# Heavy-chain replacements in an antibody designed against an ArsR-type protein

A glutamate in the middle of three consecutive acidic loop residues was the most distinctive feature of the site on the target, an HTH ArsR-type domain-containing protein from Actinomycetes. Beside this loop, helices presented leucines and isoleucines among polar side chains.

Target sequence: MLADPTRLQLAGLLLDEEQSVSELATQLGKPVPAVSQHLAKMRMARLVTTRKVGTSVLYRVENGHVRQLVIDTIGHVEHLLDDVPAHHRAEGSAS

Starting antibody Fv: VH: EVQLVESGAEVKKPGSSVKVSCMASGGIFLLYSFSWVRQAPGQGLEWMGGINALLGKANYAQKFQGRVTITADASTSTVYMELSSLRSEDTAVYYCARRNRYASRRYPAAGLGVWGQGTTVTVSS VL: QSALTQPASLSGSPGQSITISCSGSSSNIGGGDYVSWYQQHPGKAPKLIIYDVSKRPSGVSDRLSGSKSGTTASLTISGLQAEDEADYYCSSAAGGGTAVFGGGTKLTVL

The two are predicted to dock like this:
Amino acid sequence: MLADPTRLQLAGLLLDEEQSVSELATQLGKPVPAVSQHLAKMRMARLVTTRKVGTSVLYRVENGHVRQLVIDTIGHVEHLLDDVPAHHRAEGSAS
Amino acid sequence: EVQLVESGAEVKKPGSSVKVSCMASGGIFLLYSFSWVRQAPGQGLEWMGGINALLGKANYAQKFQGRVTITADASTSTVYMELSSLRSEDTAVYYCARRNRYASRRYPAAGLGVWGQGTTVTVSS
Amino acid sequence: QSALTQPASLSGSPGQSITISCSGSSSNIGGGDYVSWYQQHPGKAPKLIIYDVSKRPSGVSDRLSGSKSGTTASLTISGLQAEDEADYYCSSAAGGGTAVFGGGTKLTVL
Repeated sequence: MLADPTRLQLAGLLLDEEQSVSELATQLGKPVPAVSQHLAKMRMARLVTTRKVGTSVLYRVENGHVRQLVIDTIGHVEHLLDDVPAHHRAEGSAS
Repeated sequence: EVQLVESGAEVKKPGSSVKVSCMASGGIFLLYSFSWVRQAPGQGLEWMGGINALLGKANYAQKFQGRVTITADASTSTVYMELSSLRSEDTAVYYCARRNRYASRRYPAAGLGVWGQGTTVTVSS
Repeated sequence: QSALTQPASLSGSPGQSITISCSGSSSNIGGGDYVSWYQQHPGKAPKLIIYDVSKRPSGVSDRLSGSKSGTTASLTISGLQAEDEADYYCSSAAGGGTAVFGGGTKLTVL
């Protein structure tokens, strides 16, 4: 699921902050329908959930375990791009 | 510890370009946005532009649109700022800065929590 | 001219409280932009002291507090100490990914 570049970017944007599909689409520079299709797949896979606020639907990562999965996936992608030995990322230690 | 280390001081002639680098360590580079902020001698802080490392998308202050280019290279955890058509008014210290871990991700320039040491760029003939 | 207006200088005595204003408009602070504050001692890089209007980074004293009302953000420093003598900058960050700094306030502790 997170192997898709657009879905990984969406998951990264949703770390620690809820956003609407239109806000996400603007940040990605992609059409709303395309972003909505990715979010629907991510929701079916239980990577994201929704909350209704008035007439808006806000997306967020499902829970703390998914949050950590996304961080670890981004760290792994970064490691694959890096031509030096892997380093241990301490993002969570700064709670 | 998260650190930003900038490239060394530069002396440039009017009309030329400068490219400053900013290497990040102690974190996952792709999780953050980075900004470039300059400070002329005796003057205040001036936001030039920033980049979301995961998206690879840069945004610029209107004043610098067309003269500044900001890029990110995740393979080296390095952000670059290139300023072209230099003039004496561009003499300043150039800082790179990274979003605070807890500041909003939706606003790439919000809450710059980690700062480089600054790079002095002097533009003179 | 910055879109954010700060007083150029302020002074206070040790133990007093002081408030630094950052006046913007409906297009930035009044429009929901995120406000940050920075402290800069001479010869040093700026230091983030307030983010997201009112939140303090780890290690920043609870003597420093931020707020906003309408189009104006405020930084309050209570129990003023000599180490608070510095330049202070507000910043407004837009959802479109841009930001602007205020002109700065030189705070003197007398």

Residues were numbered sequentially along each chain, not by an antibody convention. All structures and effects on binding described here were predicted by computer, and none was measured in a laboratory.

## 1. Heavy position 27

The first trial replaced G with S at position 27 in CDR-H1. The glycine had only grazed target E78.

Computed binding stayed about level, and the starting design was kept. The serine brushed target E78, R89 and S93, while heavy Y102 lost its packing against target S95. Such glancing contacts probably contributed little.

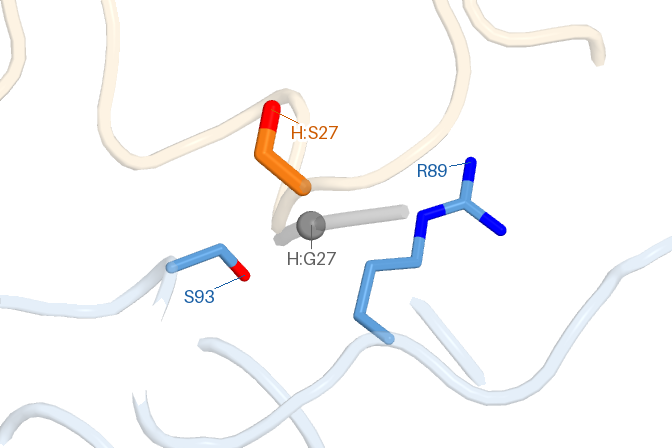
Heavy G to S at position 27 is shown with target R89 and S93, with the old residue in gray, the new one in orange and the target's residues in blue. Dashes in these pictures mark polar contacts in a single prediction; the text goes by what most predictions agree on, which may be fewer bonds.

## 2. Heavy positions 26, 31, 55 and 105

This trial combined G to E at position 26, L to F at 31, L to T at 55 and R to Y at 105. Heavy G26 had made no lasting contact, L31 had rested on target I74, and heavy L55 on target Q9 and L13. Heavy R105 had packed against target L15, formed a salt bridge with D16 and a backbone hydrogen bond to E17, and lain near the like-charged R67.

Computed binding went down sharply, and the set was discarded. The complex could not be modelled reliably, so the new contacts were unknown. Altered hydrophobic packing and the loss of a salt bridge were plausible causes, but no single replacement could be blamed.

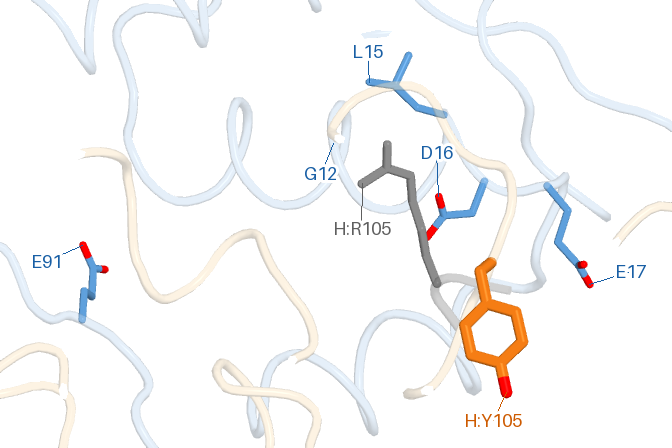
Heavy R to Y at position 105 is shown with target G12, L15, D16, E17 and E91.

## 3. Heavy position 55

The replacement was L to I at position 55 in CDR-H2, where the leucine had lain against target Q9 and L13.

Computed binding went up, making this the best design so far. The isoleucine kept both contacts and also reached target L28. Elsewhere, heavy Y102 left target S95, and heavy R105 no longer sat close to target R67. Isoleucine branches nearer the backbone than leucine, a shape that may have fitted better against the two target leucines.

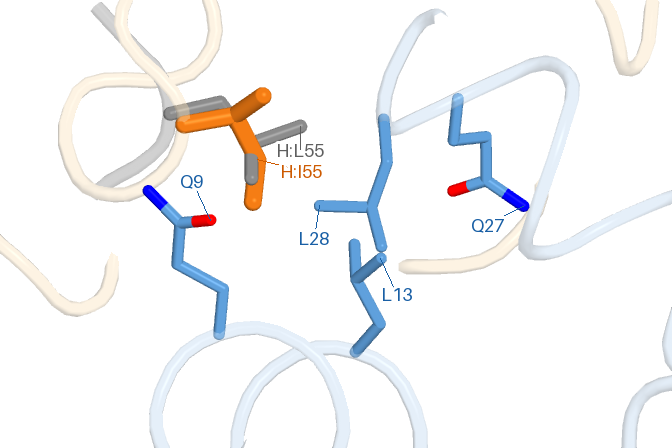
Heavy L to I at position 55 is shown with target Q9, L13, Q27 and L28.

## 4. Heavy positions 28, 99, 101 and 104

I to T at position 28 in CDR-H1 came with three CDR-H3 replacements: R to S at 99, R to G at 101 and S to G at 104. Heavy I28 had packed against target G75, and heavy S104 had hydrogen-bonded to target E17. Neither arginine had touched the target consistently.

Computed binding rose, and all four replacements were carried forward. Heavy T28 lay against target I74 and E78, while heavy S99 made no stable contact and the new glycines only skimmed the target. New packing joined heavy L31 to target I71, heavy L54 to target I74 and heavy Y102 to target L15, which heavy R105 released. The smaller side chains may have let the loops settle onto the hydrophobic surface, although their separate contributions were unresolved.

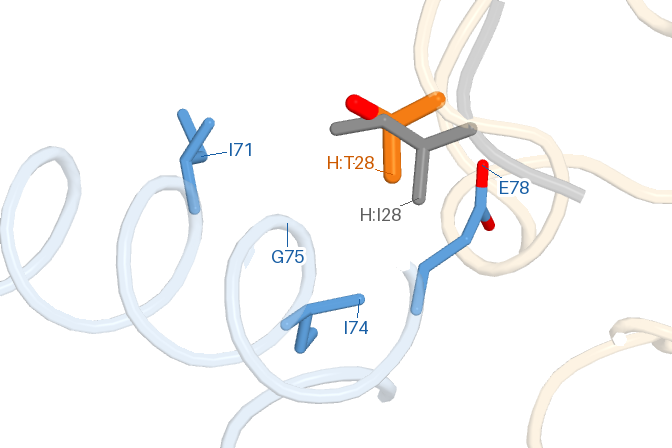
Heavy I to T at position 28 is shown with target I71, I74, G75 and E78.

## 5. Heavy positions 28, 54, 55 and 107

The replacements were T to W at position 28, L to T at 54, I to L at 55 and Y to F at 107. Heavy T28 had contacted target I74 and E78. Heavy L54 had packed against target Q9 and I74, with a backbone hydrogen bond to Q9, and heavy I55 against target Q9, L13 and L28. Heavy Y107 had lacked a regular partner.

Computed binding fell far below that of the best design so far. The tryptophan lay on target G75, E78 and R89, the threonine merely brushed Q9 and G12, and the leucine exchanged L28 for Q27. The phenylalanine remained unengaged. Lost hydrophobic packing on target I74 and L28 was a likely cause, though no replacement was isolated here.

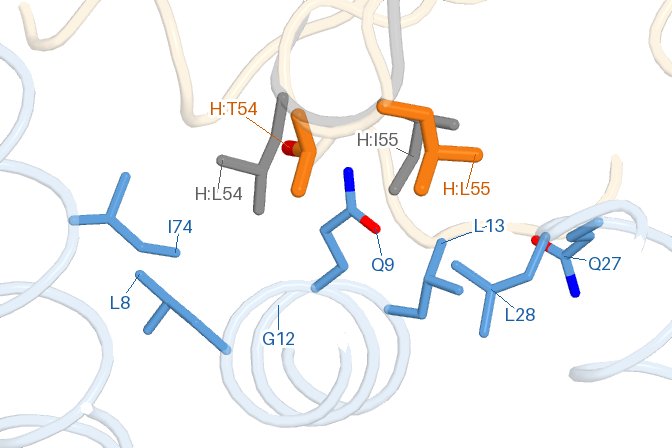
Heavy I to L at position 55 and L to T at position 54 are shown with target L8, Q9, G12, L13, Q27, L28 and I74.

## 6. Heavy position 105

This trial made the replacement R to P at position 105 in CDR-H3. In the best design so far, the arginine had only light contact with target L13, E17, Q19 and Q27.

Computed binding went down. The proline packed against target E17, but it removed a positive charge near the acidic loop and restricted the backbone. Either effect could have accounted for the decline.

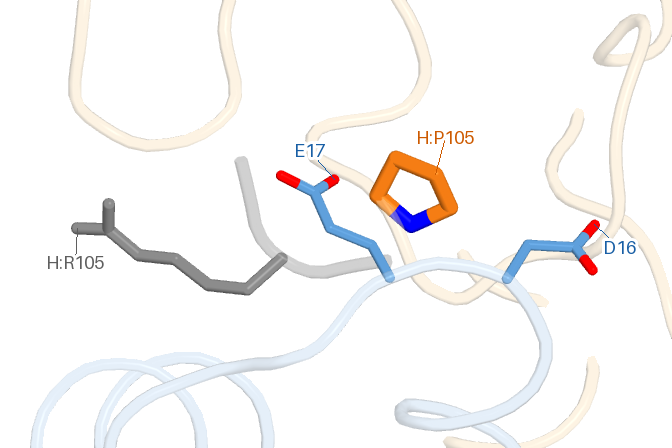
Heavy R to P at position 105 is shown with target D16 and E17, with the old binder superimposed on the new pose.

## 7. Heavy position 105

The same arginine, loosely touching target L13, E17, Q19 and Q27, underwent the replacement R to E at position 105.

The result was a drop in computed binding, so the arginine stayed. The glutamate packed against target Q27 and made a backbone hydrogen bond to it. Together with the proline result, this suggested that positive charge was useful near target D16, E17 and E23 even without close contact.

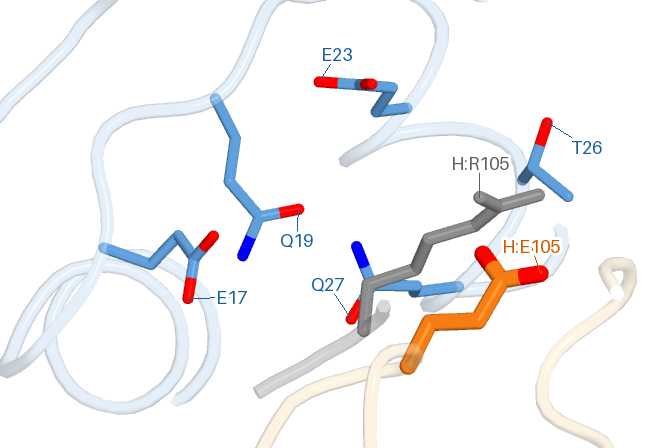
Heavy R to E at position 105 is shown with target E17, Q19, E23, T26 and Q27.

## 8. Heavy positions 30, 31, 102 and 107

This trial combined L to V at position 30, L to I at 31, Y to F at 102 and Y to D at 107. Heavy L30 had packed against target I74 and E78, with a backbone hydrogen bond to E78, and heavy L31 against target I71 and I74. Heavy Y102 had contacted target L15, D16, R67 and I71, whereas heavy Y107 had no persistent contact.

Computed binding went down steeply, and none of the four was kept. The valine held target E78 but lost I74, the isoleucine lost I71, and the phenylalanine preserved the tyrosine's contacts. The aspartate brought a negative charge near target E17. Heavy T28 and L54 also left target I74, the latter gaining target G12 and L13. Both poorer helix packing and charge repulsion may have contributed.

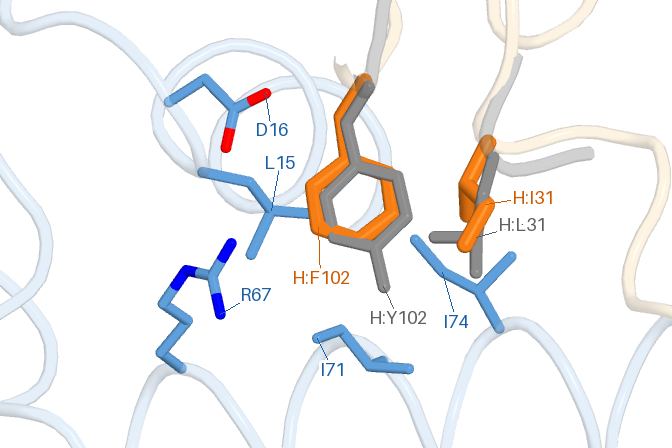
Heavy Y to F at position 102 and L to I at position 31 are shown with target L15, D16, R67, I71 and I74.

## 9. Heavy position 31

L to I at position 31 was next made alone. The leucine had spanned target I71 and I74, about one helical turn apart.

Computed binding dropped by a large margin, and the leucine was retained. The isoleucine reached only target I74, and heavy T28 lost its packing against target E78. This replacement was thus sufficient for a large loss, probably because branching near the backbone left less bulk at the tip to bridge both target isoleucines.

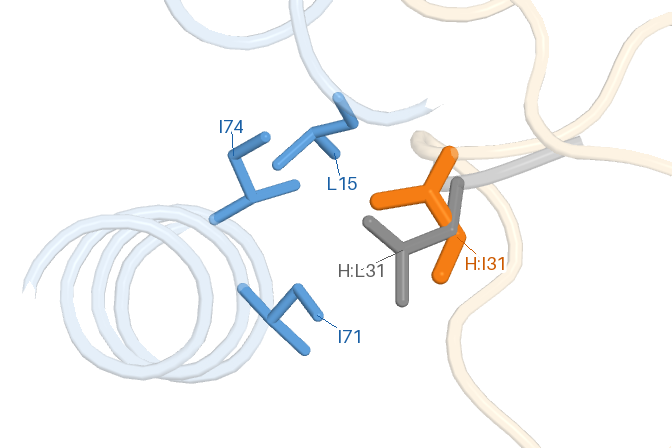
Heavy L to I at position 31 is shown with target L15, I71 and I74.

## 10. Heavy position 106

The replacement was R to S at position 106 in CDR-H3. The arginine had made only marginal contact with target E17 and E23.

Computed binding went down, and the serine was not adopted. It hydrogen-bonded to target E17 through both backbone and side chain, but these bonds apparently did not compensate for removing a long, positive side chain near two glutamates.

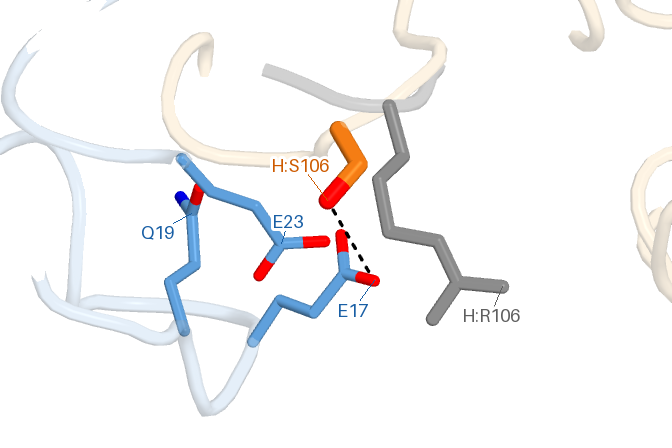
Heavy R to S at position 106 is shown with target E17, Q19 and E23.

## 11. Heavy position 111

This trial introduced G to A at position 111 in CDR-H3, where the glycine had no sustained contact with the target.

Computed binding went up, and the variant became the best design so far. The alanine also stayed clear of the target, and heavy Y102 lost its contacts with target D16 and R67. These changes did not explain the gain. Alanine allows fewer backbone conformations than glycine and may have steadied the loop.

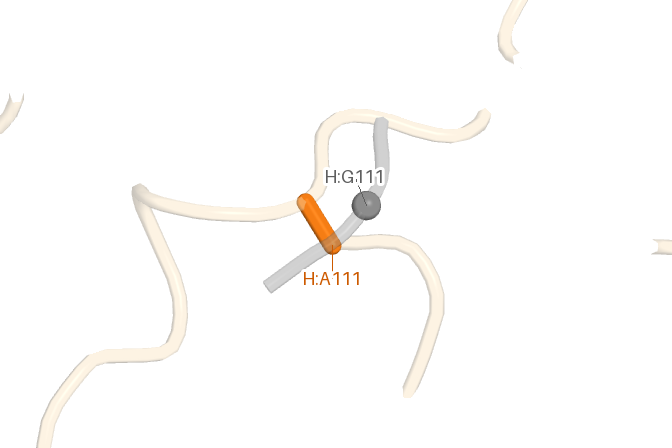
Heavy G to A at position 111 is shown, with no target residue near enough to be drawn.

## 12. Heavy position 30

The replacement was L to I at position 30 in CDR-H1. The leucine had rested against target I74 and E78 and made a backbone hydrogen bond to E78.

A large fall in computed binding followed. The isoleucine kept those contacts, but heavy L31 lost target I71, heavy L54 shifted from target I74 to G12 and L13, and heavy G104 lost its backbone bond to target E17. The altered branching seemed to disturb how the surrounding loops sat.

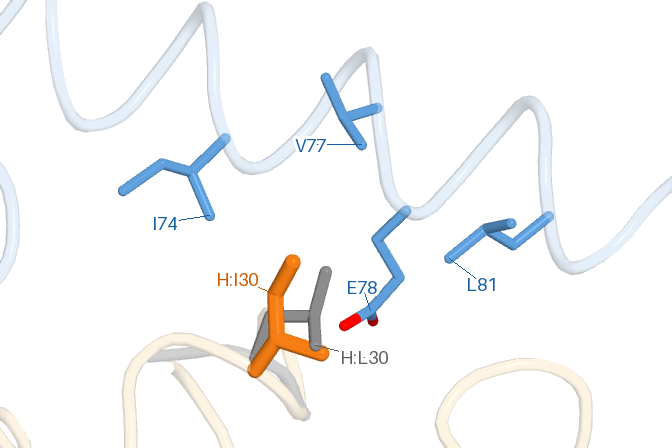
Heavy L to I at position 30 is shown with target I74, V77, E78 and L81.

## 13. Heavy position 30

L to F at position 30 changed the same leucine, which had lain against target I74 and E78.

Computed binding went down markedly, leaving leucine in place. The phenylalanine kept the old contacts and added target L81. Heavy Y102 regained target D16, while heavy G104 traded a backbone bond with target D16 for one with Q19. Once more, however, heavy L31 lost target I71 and heavy L54 lost target I74, suggesting that this packing mattered more than the added contacts.

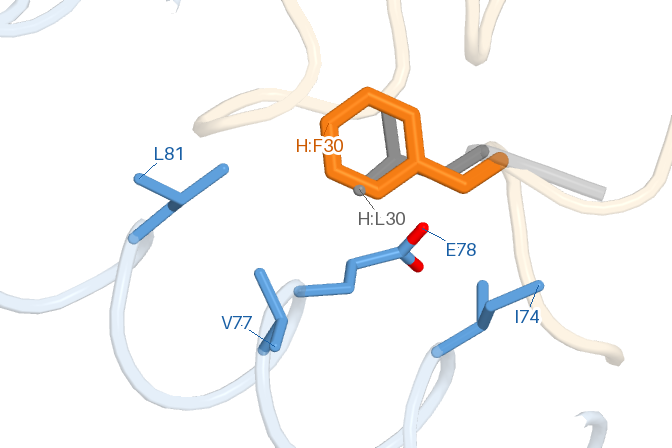
Heavy L to F at position 30 is shown with target I74, V77, E78 and L81.

## 14. Heavy position 57

This trial made the replacement K to Y at position 57 in CDR-H2. The lysine had leaned on target G29.

Computed binding declined, and the lysine was kept. The tyrosine also lay on target G29, and heavy Y102 regained its contacts with target D16, so the contacts offered no clear explanation.

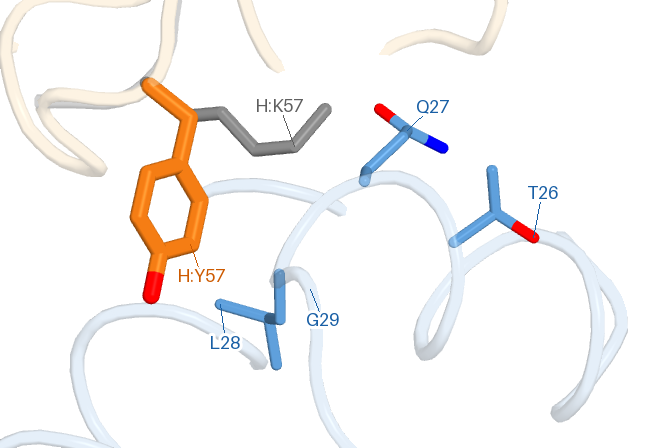
Heavy K to Y at position 57 is shown with target T26, Q27, L28 and G29.

## 15. Heavy position 106

The replacement was R to K at position 106. In the best design so far, the arginine had packed against target E17, Q19 and E23 and formed salt bridges with both glutamates. It had also made a backbone hydrogen bond to target E17 and bonded to the backbone of E18.

Computed binding was essentially unchanged, and the arginine remained. The lysine kept the packing, the backbone bond to target E17 and the salt bridge with E23, but lost the E17 bridge and the E18 bond. Given the earlier serine result, length and positive charge appeared to be the main requirements.

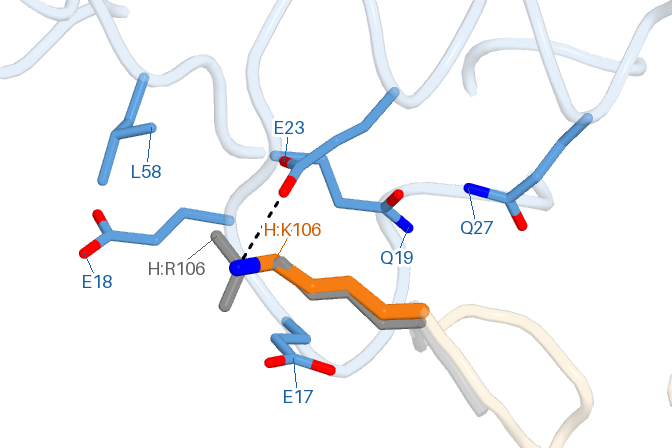
Heavy R to K at position 106 is shown with target E17, E18, Q19, E23, Q27 and L58.

## The resulting design and the target's preferences

The best design overall came from trial 11, with computed binding far above that of the start. Its heavy chain carried I to T at position 28, L to I at 55, R to S at 99, R to G at 101, S to G at 104 and G to A at 111.

Final sequence: VH: EVQLVESGAEVKKPGSSVKVSCMASGGTFLLYSFSWVRQAPGQGLEWMGGINALIGKANYAQKFQGRVTITADASTSTVYMELSSLRSEDTAVYYCARSNGYAGRRYPAAALGVWGQGTTVTVSS VL: QSALTQPASLSGSPGQSITISCSGSSSNIGGGDYVSWYQQHPGKAPKLIIYDVSKRPSGVSDRLSGSKSGTTASLTISGLQAEDEADYYCSSAAGGGTAVFGGGTKLTVL

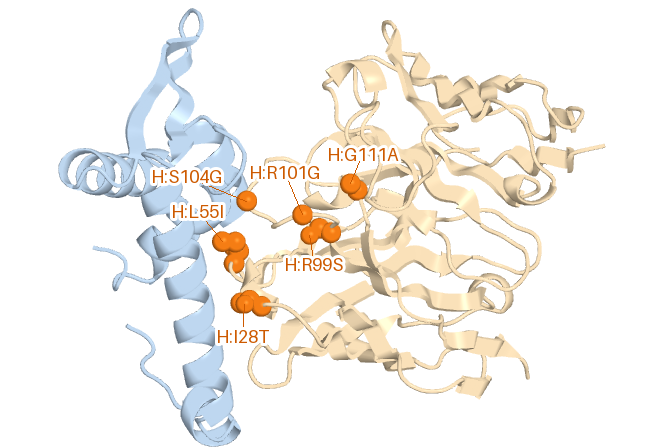
The whole final complex is shown with the target in pale blue, the binder in pale orange and the side chains that differ from the start as orange spheres.

The predictions favored precisely shaped aliphatic side chains against the target helices. Heavy L30, L31 and L54 together covered target I71 and I74, assisted by heavy T28 and Y102, while the backbones of heavy F29 and L30 bonded to target E78. Leucine was preferred at heavy positions 30 and 31, but isoleucine at 55, where it reached target L28. At the edges, heavy K57 met target G29, and heavy framework S75 met target L81 and R89.

At the acidic loop, the predictions favored positive charge, with arginine at heavy position 105 and arginine or lysine at 106. Heavy G104 paired its backbone with those of target D16 and E17, and light Y34 hydrogen-bonded to target E17. Alanine was preferred to glycine at heavy position 111, whereas the smaller residues at 28, 99, 101 and 104 were supported only as a group.

The heavy-chain choices to avoid, by these predictions, were isoleucine at 30 or 31, phenylalanine at 30, tyrosine at 57 and loss of positive charge at 105 or 106. Extra contacts elsewhere did not rescue computed binding when the heavy-chain leucines lost their packing on target I71 and I74.